Side-chain replacements in a nanobody against an anti-sigma factor antagonist

The target is an anti-sigma factor antagonist from Cyanophyceae, or possibly one domain of it. Its binding site is a largely helical surface where hydrophobic side chains lie among polar ones.

Target sequence: MITYRKGNSVLIQPKGHLDLEGGMTLKHKLTEVICDRHDLCIVDLTEVEFIDSAGLTALIYGLNLALENGCRLTLHNPHPSVKLVFEITQLDQVFEIVESTQLEQDFSAMPELIFTAVPLVSAA

Starting nanobody: DVQLVESGGGLVQAGGSLGLSCAASGTLSKFNTMGWYRQAPGKQREMVATSTRYGKINYADSAKGRFTISRDNAKNTVYLQMNSLKPEDTAVYYCNYKEISVGSPPIDYWGQGTQVTVSS

Here is the predicted structure of the unmutated complex.
């Protein structure tokens, strides 16, 4: 699992299977970065090939923690099979899912650190 | 369980405006979608507008450009601003709260509905 940090933002790149083991690893990483008061946490699903209920539970746990801490959580580039799991469970209505073609480049171009003292919350 | 209280319905002339409000209470989940549906006499209930907690909004084609959904997550309240109303918008408007959880089918909660009548 690869992690990039820039300013108040984090990019996390899990690989392979978000099952019991992969989900637990992701859950621990999400807990770490969200508790470090990041404004934006991006989970890049480009290299995630499979997700089961344990993986979904890990993502839901991370989302709940992000909401409690004023952190925006986004999921990027799910494979069609993973996207189908989100649709069947209607979690595509819960998660902010983004398709991006230049994610690492776009992340590297973000401002390094801007403490505005106001967490970015979804527009009403 | 979730309770929904709608308000703001009524009678308005064609071309007029109304604002609807719906507050959710009870045992609320952070993983939800809220929205507005409507049912005209003799027709099926149809989606008008929905909003996720992160602000992803969907409108029915009949509502685009005239209606605006918004929500206040802190108050668990969803709003529908309806402008340029037409007689065909006459319906009972229902608030929806969809609770989403892992491993279980989503649960829909419905308000009792508020009548909107648009006269020509």
């Amino acid at each position: 699992m690869i992690t990039y940090r820039k300013g108040n933002s984090v990019l996390i790149q899990p690989k392979g299977h978000l099952d019991l083991e992969g989900g637990m690893t992701l859950k621990h990483k999400l807990t770490e970065v969200i508790c470090d008061r990041h404004d934006l946490c991006i989970v890049d699903l480009t290299e995630v090939e499979f997700i089961d209920s344990a993986g979904l539970t890990a993502l839901i746990y991370g989302l709940n923690l992000a909401l409690e801490n004023g952190c925006r959580l986004t999921l990027h580039n799910p494979h069609p099979s993973v996207k189908l799991v989100f649709e069947i469970t209607q979690l595509d209505q819960v998660f902010e899912i983004v398709e991006s073609t230049q994610l690492e480049q776009d992340f590297s171009a973000m401002p390094e650190l801007i403490f505005t003292a106001v967490p970015l919350v979804s527009a009403a | 369980d979730v309770q929904l209280v709608e308000s703001g319905g009524g009678l308005v002339q064609a071309g007029g405006s109304l604002g609807l409000s719906c507050a959710a209470s009870g045992t609320l989940s952070k993983f939800n979608t809220m929205g507005w549906y409507r049912q005209a006499p003799g027709k099926q209930r149809e989606m008008v507008a929905t909003s996720t907690r992160y602000g992803k909004i969907n409108y029915a084609d009949s509502a685009k450009g005239r209606f605006t959904i918004s929500r206040d997550n802190a108050k668990n309240t969803v709003y529908l601003q309806m402008n340029s109303l037409k007689p065909e918008d006459t319906a009972v408007y229902y608030c929806n709260y969809k609770e989403i959880s892992v491993g279980s089918p989503p649960i829909d909660y419905w308000g009792q509905g508020t009548q909107v009548t648009v006269s020509s």

Residues are numbered sequentially along each chain, not by an antibody convention. All structures and binding outcomes here are computed, not measured. Each design is compared with the parent sequence, the best one up to that point.

1. V102Y is predicted to make the binder less sticky toward the target. In the parent sequence, Val102 of CDR3 rests against target Ile60. With tyrosine there is no reliable pose, perhaps because a large ring with a polar tip fits poorly where a compact hydrocarbon sat.

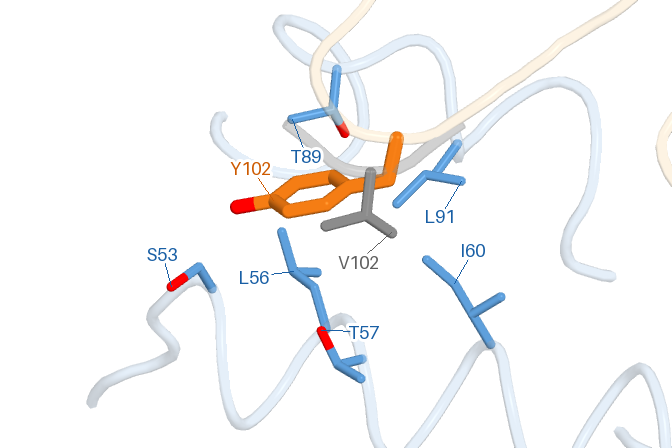
V102Y near target Leu56, Thr57 and Ile60, with the old side chain gray, the new one orange and target residues blue. Throughout, dashed lines are the polar contacts of just the one model drawn; a bond that most other predictions lack is treated as absent in the text.

2. Under Y54G, predicted affinity falls sharply. Tyr54 of CDR2 lies against target Val94 and Glu96, whereas the glycine variant finds no dependable placement. Glycine removes the packing surface and loosens the backbone, and either could be costly.

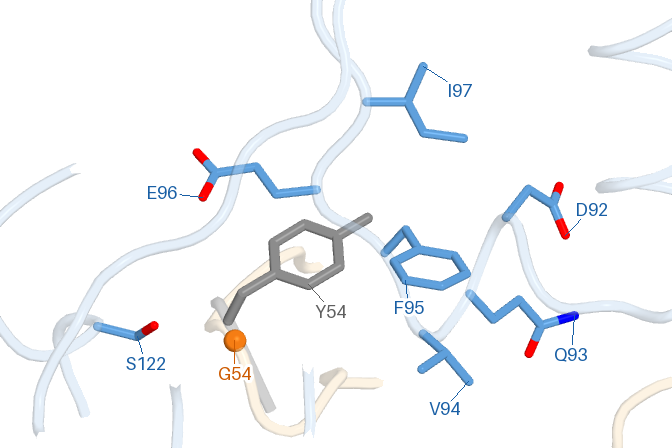
Y54G overlaid on the parent's pose, near target Val94, Phe95 and Glu96.

3. The pair F31L and Y54D ranks far below the parent sequence in the prediction. Phe31 of CDR1 covers target Ile60, Leu63, Asn64 and Val94, and Tyr54 meets Val94 and Glu96. The variant's pose is uncertain. Aspartate may be repelled by Glu96, but its effect cannot be separated from that of leucine.

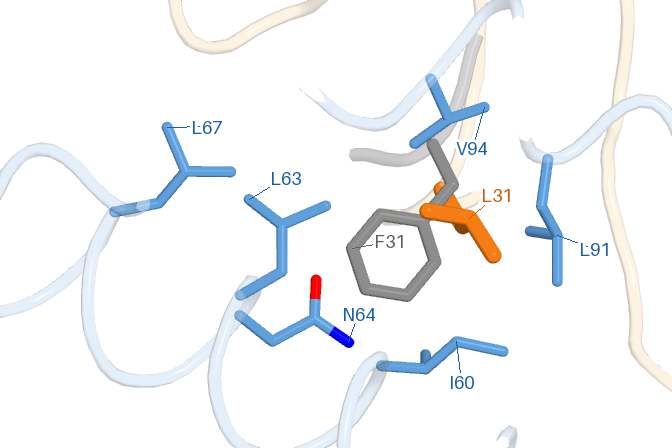
F31L near target Ile60, Leu63, Asn64 and Val94.

4. For T33D with I100Y, the computed verdict is much worse. Binder Thr33 only grazes target Gln93, while Ile100 of CDR3 nestles against Gln90, Leu91, Gln93 and Val94. No convincing complex emerges. Burying either the new carboxylate or the new hydroxyl could be to blame.

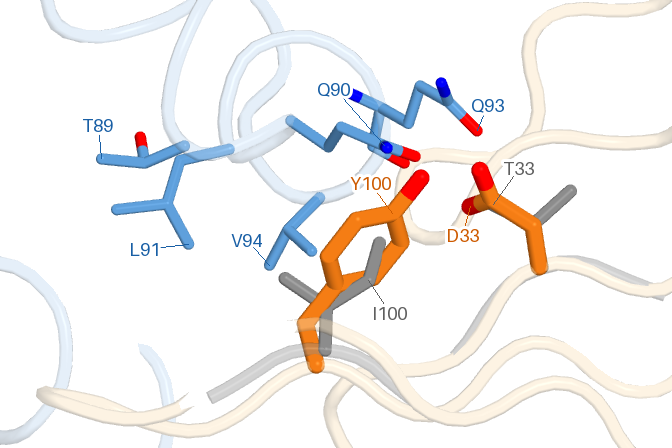
I100Y and T33D overlaid on the parent's pose, near target Gln90, Leu91, Gln93 and Val94.

5. F31R leaves the modelled binder far less sticky. Arginine brings a long, charged side chain to the mostly hydrophobic patch around target Ile60, Leu63 and Val94, and the binder has no settled pose. Stripping water from that charge is probably expensive.

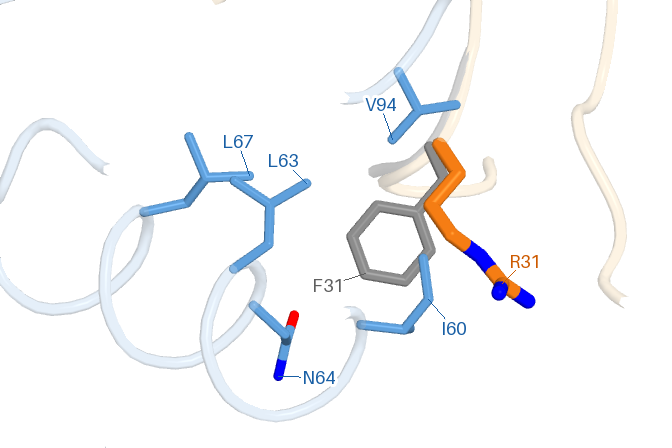
F31R overlaid on the parent's pose, near target Ile60, Leu63, Asn64 and Val94.

6. Under F31V, predicted affinity rises sharply. Of the phenylalanine's partners, valine keeps only target Val94. Binder Arg53 and Tyr54, however, now hydrogen-bond to target Asn64, and Tyr54 also packs against it. Contacts lapse between binder Thr52 and target Gln93, Ile100 and Val94, and Val102 and Ile60. The smaller side chain seems to make room for CDR2 to reach Asn64, so fewer contacts at one position can benefit the whole interface. F31V joins the parent sequence.

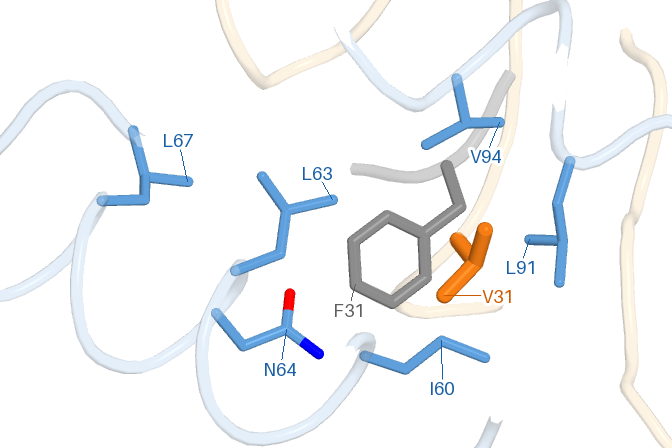
F31V near target Ile60, Leu63, Asn64 and Val94.

7. The prediction places P106L far below the parent sequence. Pro106 of CDR3 leans on target Gln90, and with leucine the pose becomes unreliable. Proline restricts the backbone, so it may hold the loop in a shape that leucine cannot maintain.

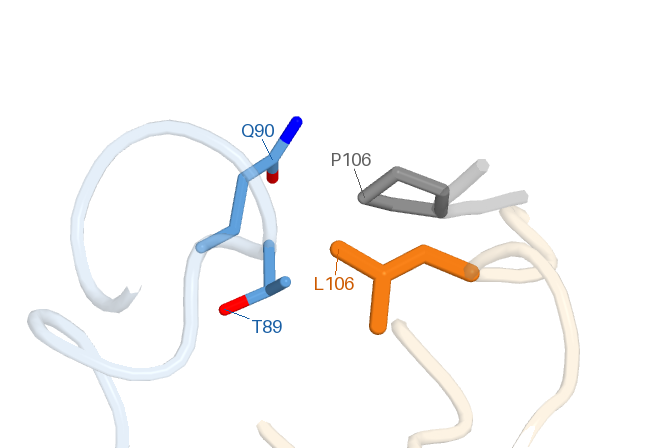
P106L near target Thr89 and Gln90.

8. T33L together with I100S is, by computation, much worse. Binder Thr33 lightly brushes target Gln93 and Val94, while Ile100 packs against Gln90 and Leu91. The variant has no credible pose. Serine offers Leu91 little hydrophobic surface, and leucine may crowd position 33, but neither replacement is tested alone.

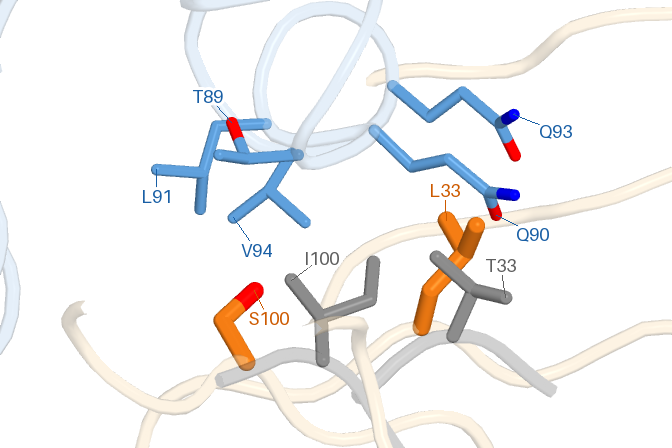
I100S and T33L near target Gln90, Leu91, Gln93 and Val94.

9. K30M with K56G is expected to make the binder far less sticky. Lys30 of CDR1 lies against target Asn64, which methionine scarcely reaches. Lys56 of CDR2 hydrogen-bonds to the backbone of target Asp92 and Phe95 and rests on Gln93, whereas glycine makes no lasting contact. Binder Arg53 also loses its hydrogen bond to Asn64. Both loops give up interactions, so either replacement may contribute.

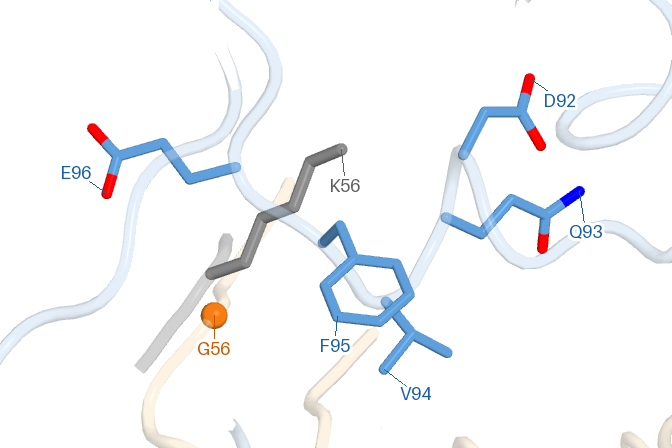
K56G near target Asp92, Gln93 and Phe95.

10. Under K56R, predicted affinity goes down. Arginine keeps the positive charge, the backbone hydrogen bonds to target Asp92 and Phe95, and the packing on Gln93. Elsewhere, binder Ile100 loses touch with target Gln90. The bulkier group may nudge the binder, but the local contacts do not explain the decline.

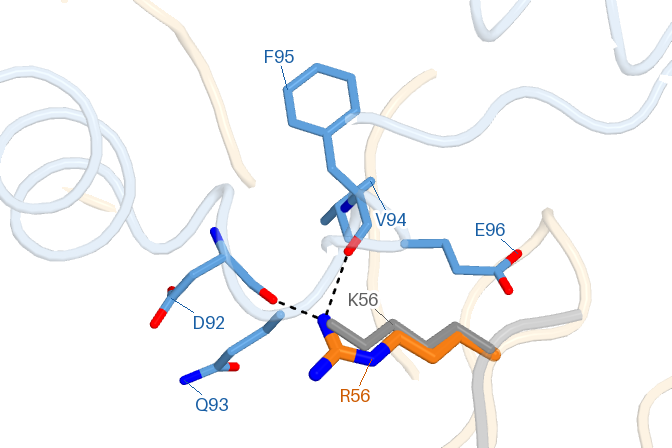
K56R near target Asp92, Gln93 and Phe95.

11. Y54I ranks far below the parent sequence in the prediction. In this parent, binder Tyr54 spans target Leu63, Asn64, Leu67 and Val94 and hydrogen-bonds to Asn64. Isoleucine yields no trustworthy pose. It lacks both the flat ring and the hydroxyl, suggesting that hydrophobicity alone is insufficient here.

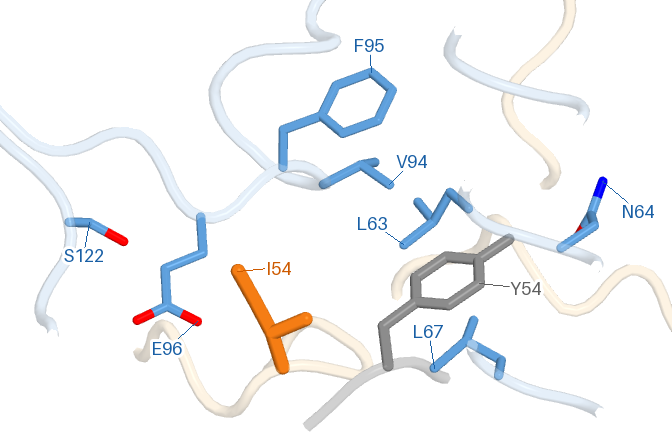
Y54I near target Leu63, Asn64, Leu67 and Val94.

12. For I100F, the computed verdict is better. Phenylalanine retains the isoleucine's contacts with target Gln90 and Leu91 and extends to Gln93 and Val94. The broader nonpolar surface apparently outweighs a lost hydrogen bond between binder Lys98 and target Gln90. Tyrosine fared poorly here in design 4, but it came with T33D and a different parent, so its hydroxyl cannot be singled out. I100F is carried forward.

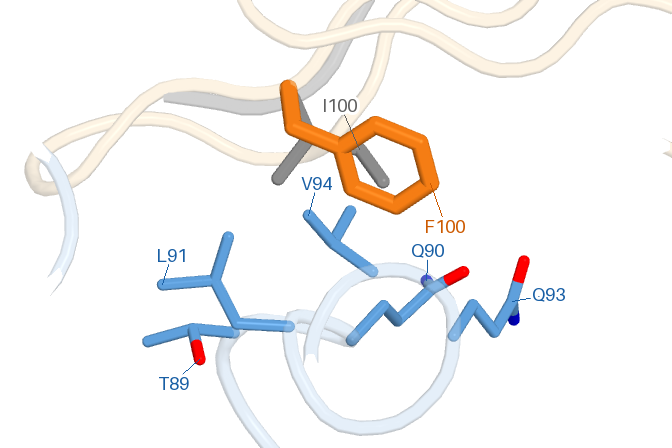
I100F near target Gln90, Leu91, Gln93 and Val94.

13. V102S with P106N renders the modelled binder far less sticky. At binder position 102, contact moves from target Ser53 and Leu56 to Thr57. At 106, packing on Gln90 gives way to a hydrogen bond with the backbone of Thr89. The binder shifts: Val31 gains target Leu63 and Asn64, and Thr52 gains Val94, but Arg53 loses Asn64 and Leu67, and Tyr54 loses Leu63. A more polar, flexible CDR3 may thus unsettle CDR2 as well.

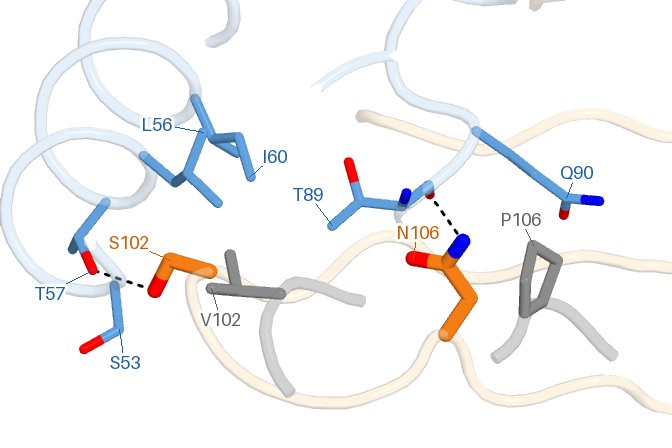
V102S and P106N near target Ser53, Leu56, Thr57, Thr89 and Gln90.

14. Under K30E and T52S, predicted affinity goes up. Binder Glu30 keeps the lysine's packing on target Asn64 and adds a hydrogen bond, which suits a carboxylate facing an amide. Ser52, like the threonine, only skims target Gln93 and Val94. Meanwhile binder Lys56 loses Gln93 and its backbone bonds to Asp92 and Phe95, so these appear dispensable here. The new bond is a plausible source of the gain, although neither replacement is isolated. Both enter the parent sequence.

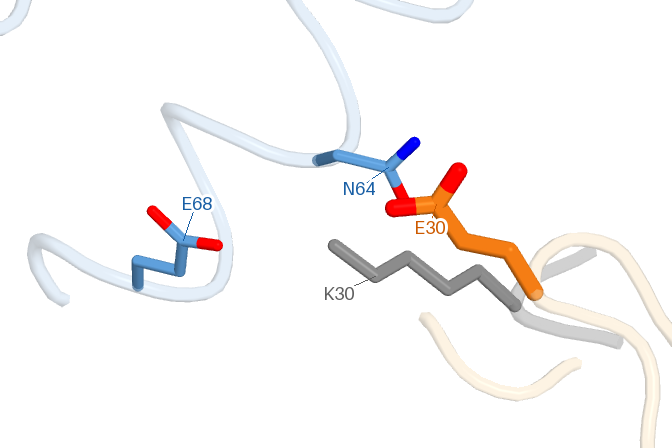
K30E near target Asn64 and Glu68.

15. The prediction puts Y54W far below the parent sequence. Tryptophan still touches target Leu63, Leu67 and Val94, but loses the tyrosine's packing and hydrogen bond with Asn64. Binder Arg53 also parts from Leu67. As with isoleucine, hydrophobic bulk seems a poor substitute for tyrosine's shape and hydrogen bonding.

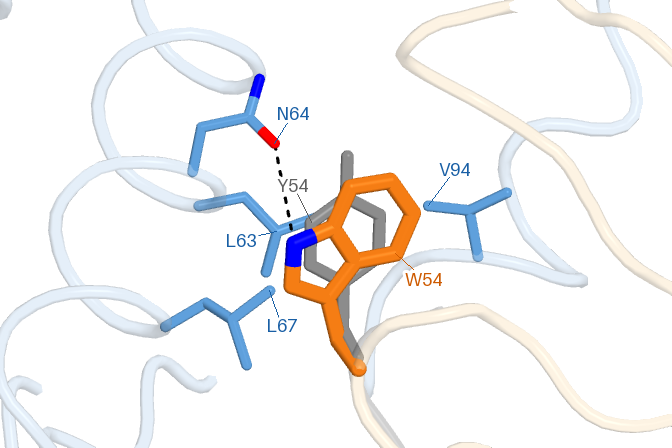
Y54W near target Leu63, Asn64, Leu67 and Val94.

The best sequence overall is design 14, which carries K30E, F31V, T52S and I100F. It is predicted to bind far better than the starting nanobody, and its interface is modelled with confidence.

Final sequence: DVQLVESGGGLVQAGGSLGLSCAASGTLSEVNTMGWYRQAPGKQREMVATSSRYGKINYADSAKGRFTISRDNAKNTVYLQMNSLKPEDTAVYYCNYKEFSVGSPPIDYWGQGTQVTVSS

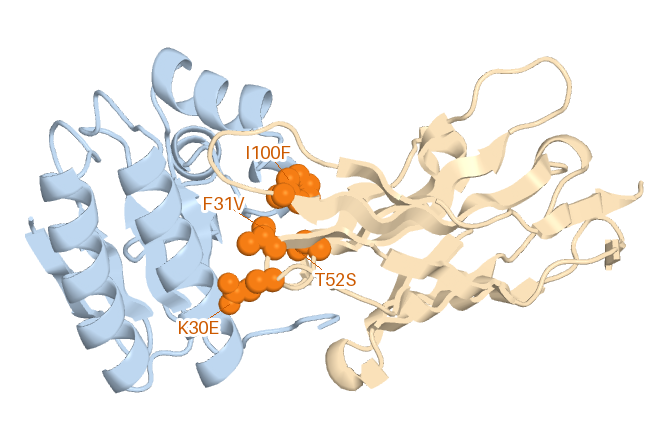
The final complex, with the target pale blue, the binder pale orange and side chains that differ from the start as orange spheres.

The predictions favor a binder that covers the target's hydrophobic residues while supplying hydrogen-bond partners to its Asn64. Binder Glu30, Arg53 and Tyr54 all bond to that asparagine. Tyrosine is preferred at 54, where it also packs against target Leu63, Leu67 and Val94, and a small hydrophobic valine at 31 appears to leave it room. In CDR3, the models favor phenylalanine at 100 across target Gln90, Leu91, Gln93 and Val94, compact valine at 102 against Ser53 and Leu56, and proline at 106 beside Gln90. Lysine, which ends up against target Val94, is preferred to arginine at 56.

The predictions argue against phenylalanine or arginine at 31, glycine, isoleucine or tryptophan at 54, tyrosine at 102 and leucine at 106. Small polar residues in CDR3 and changes at 33 also look unfavorable, though these appear only in paired replacements.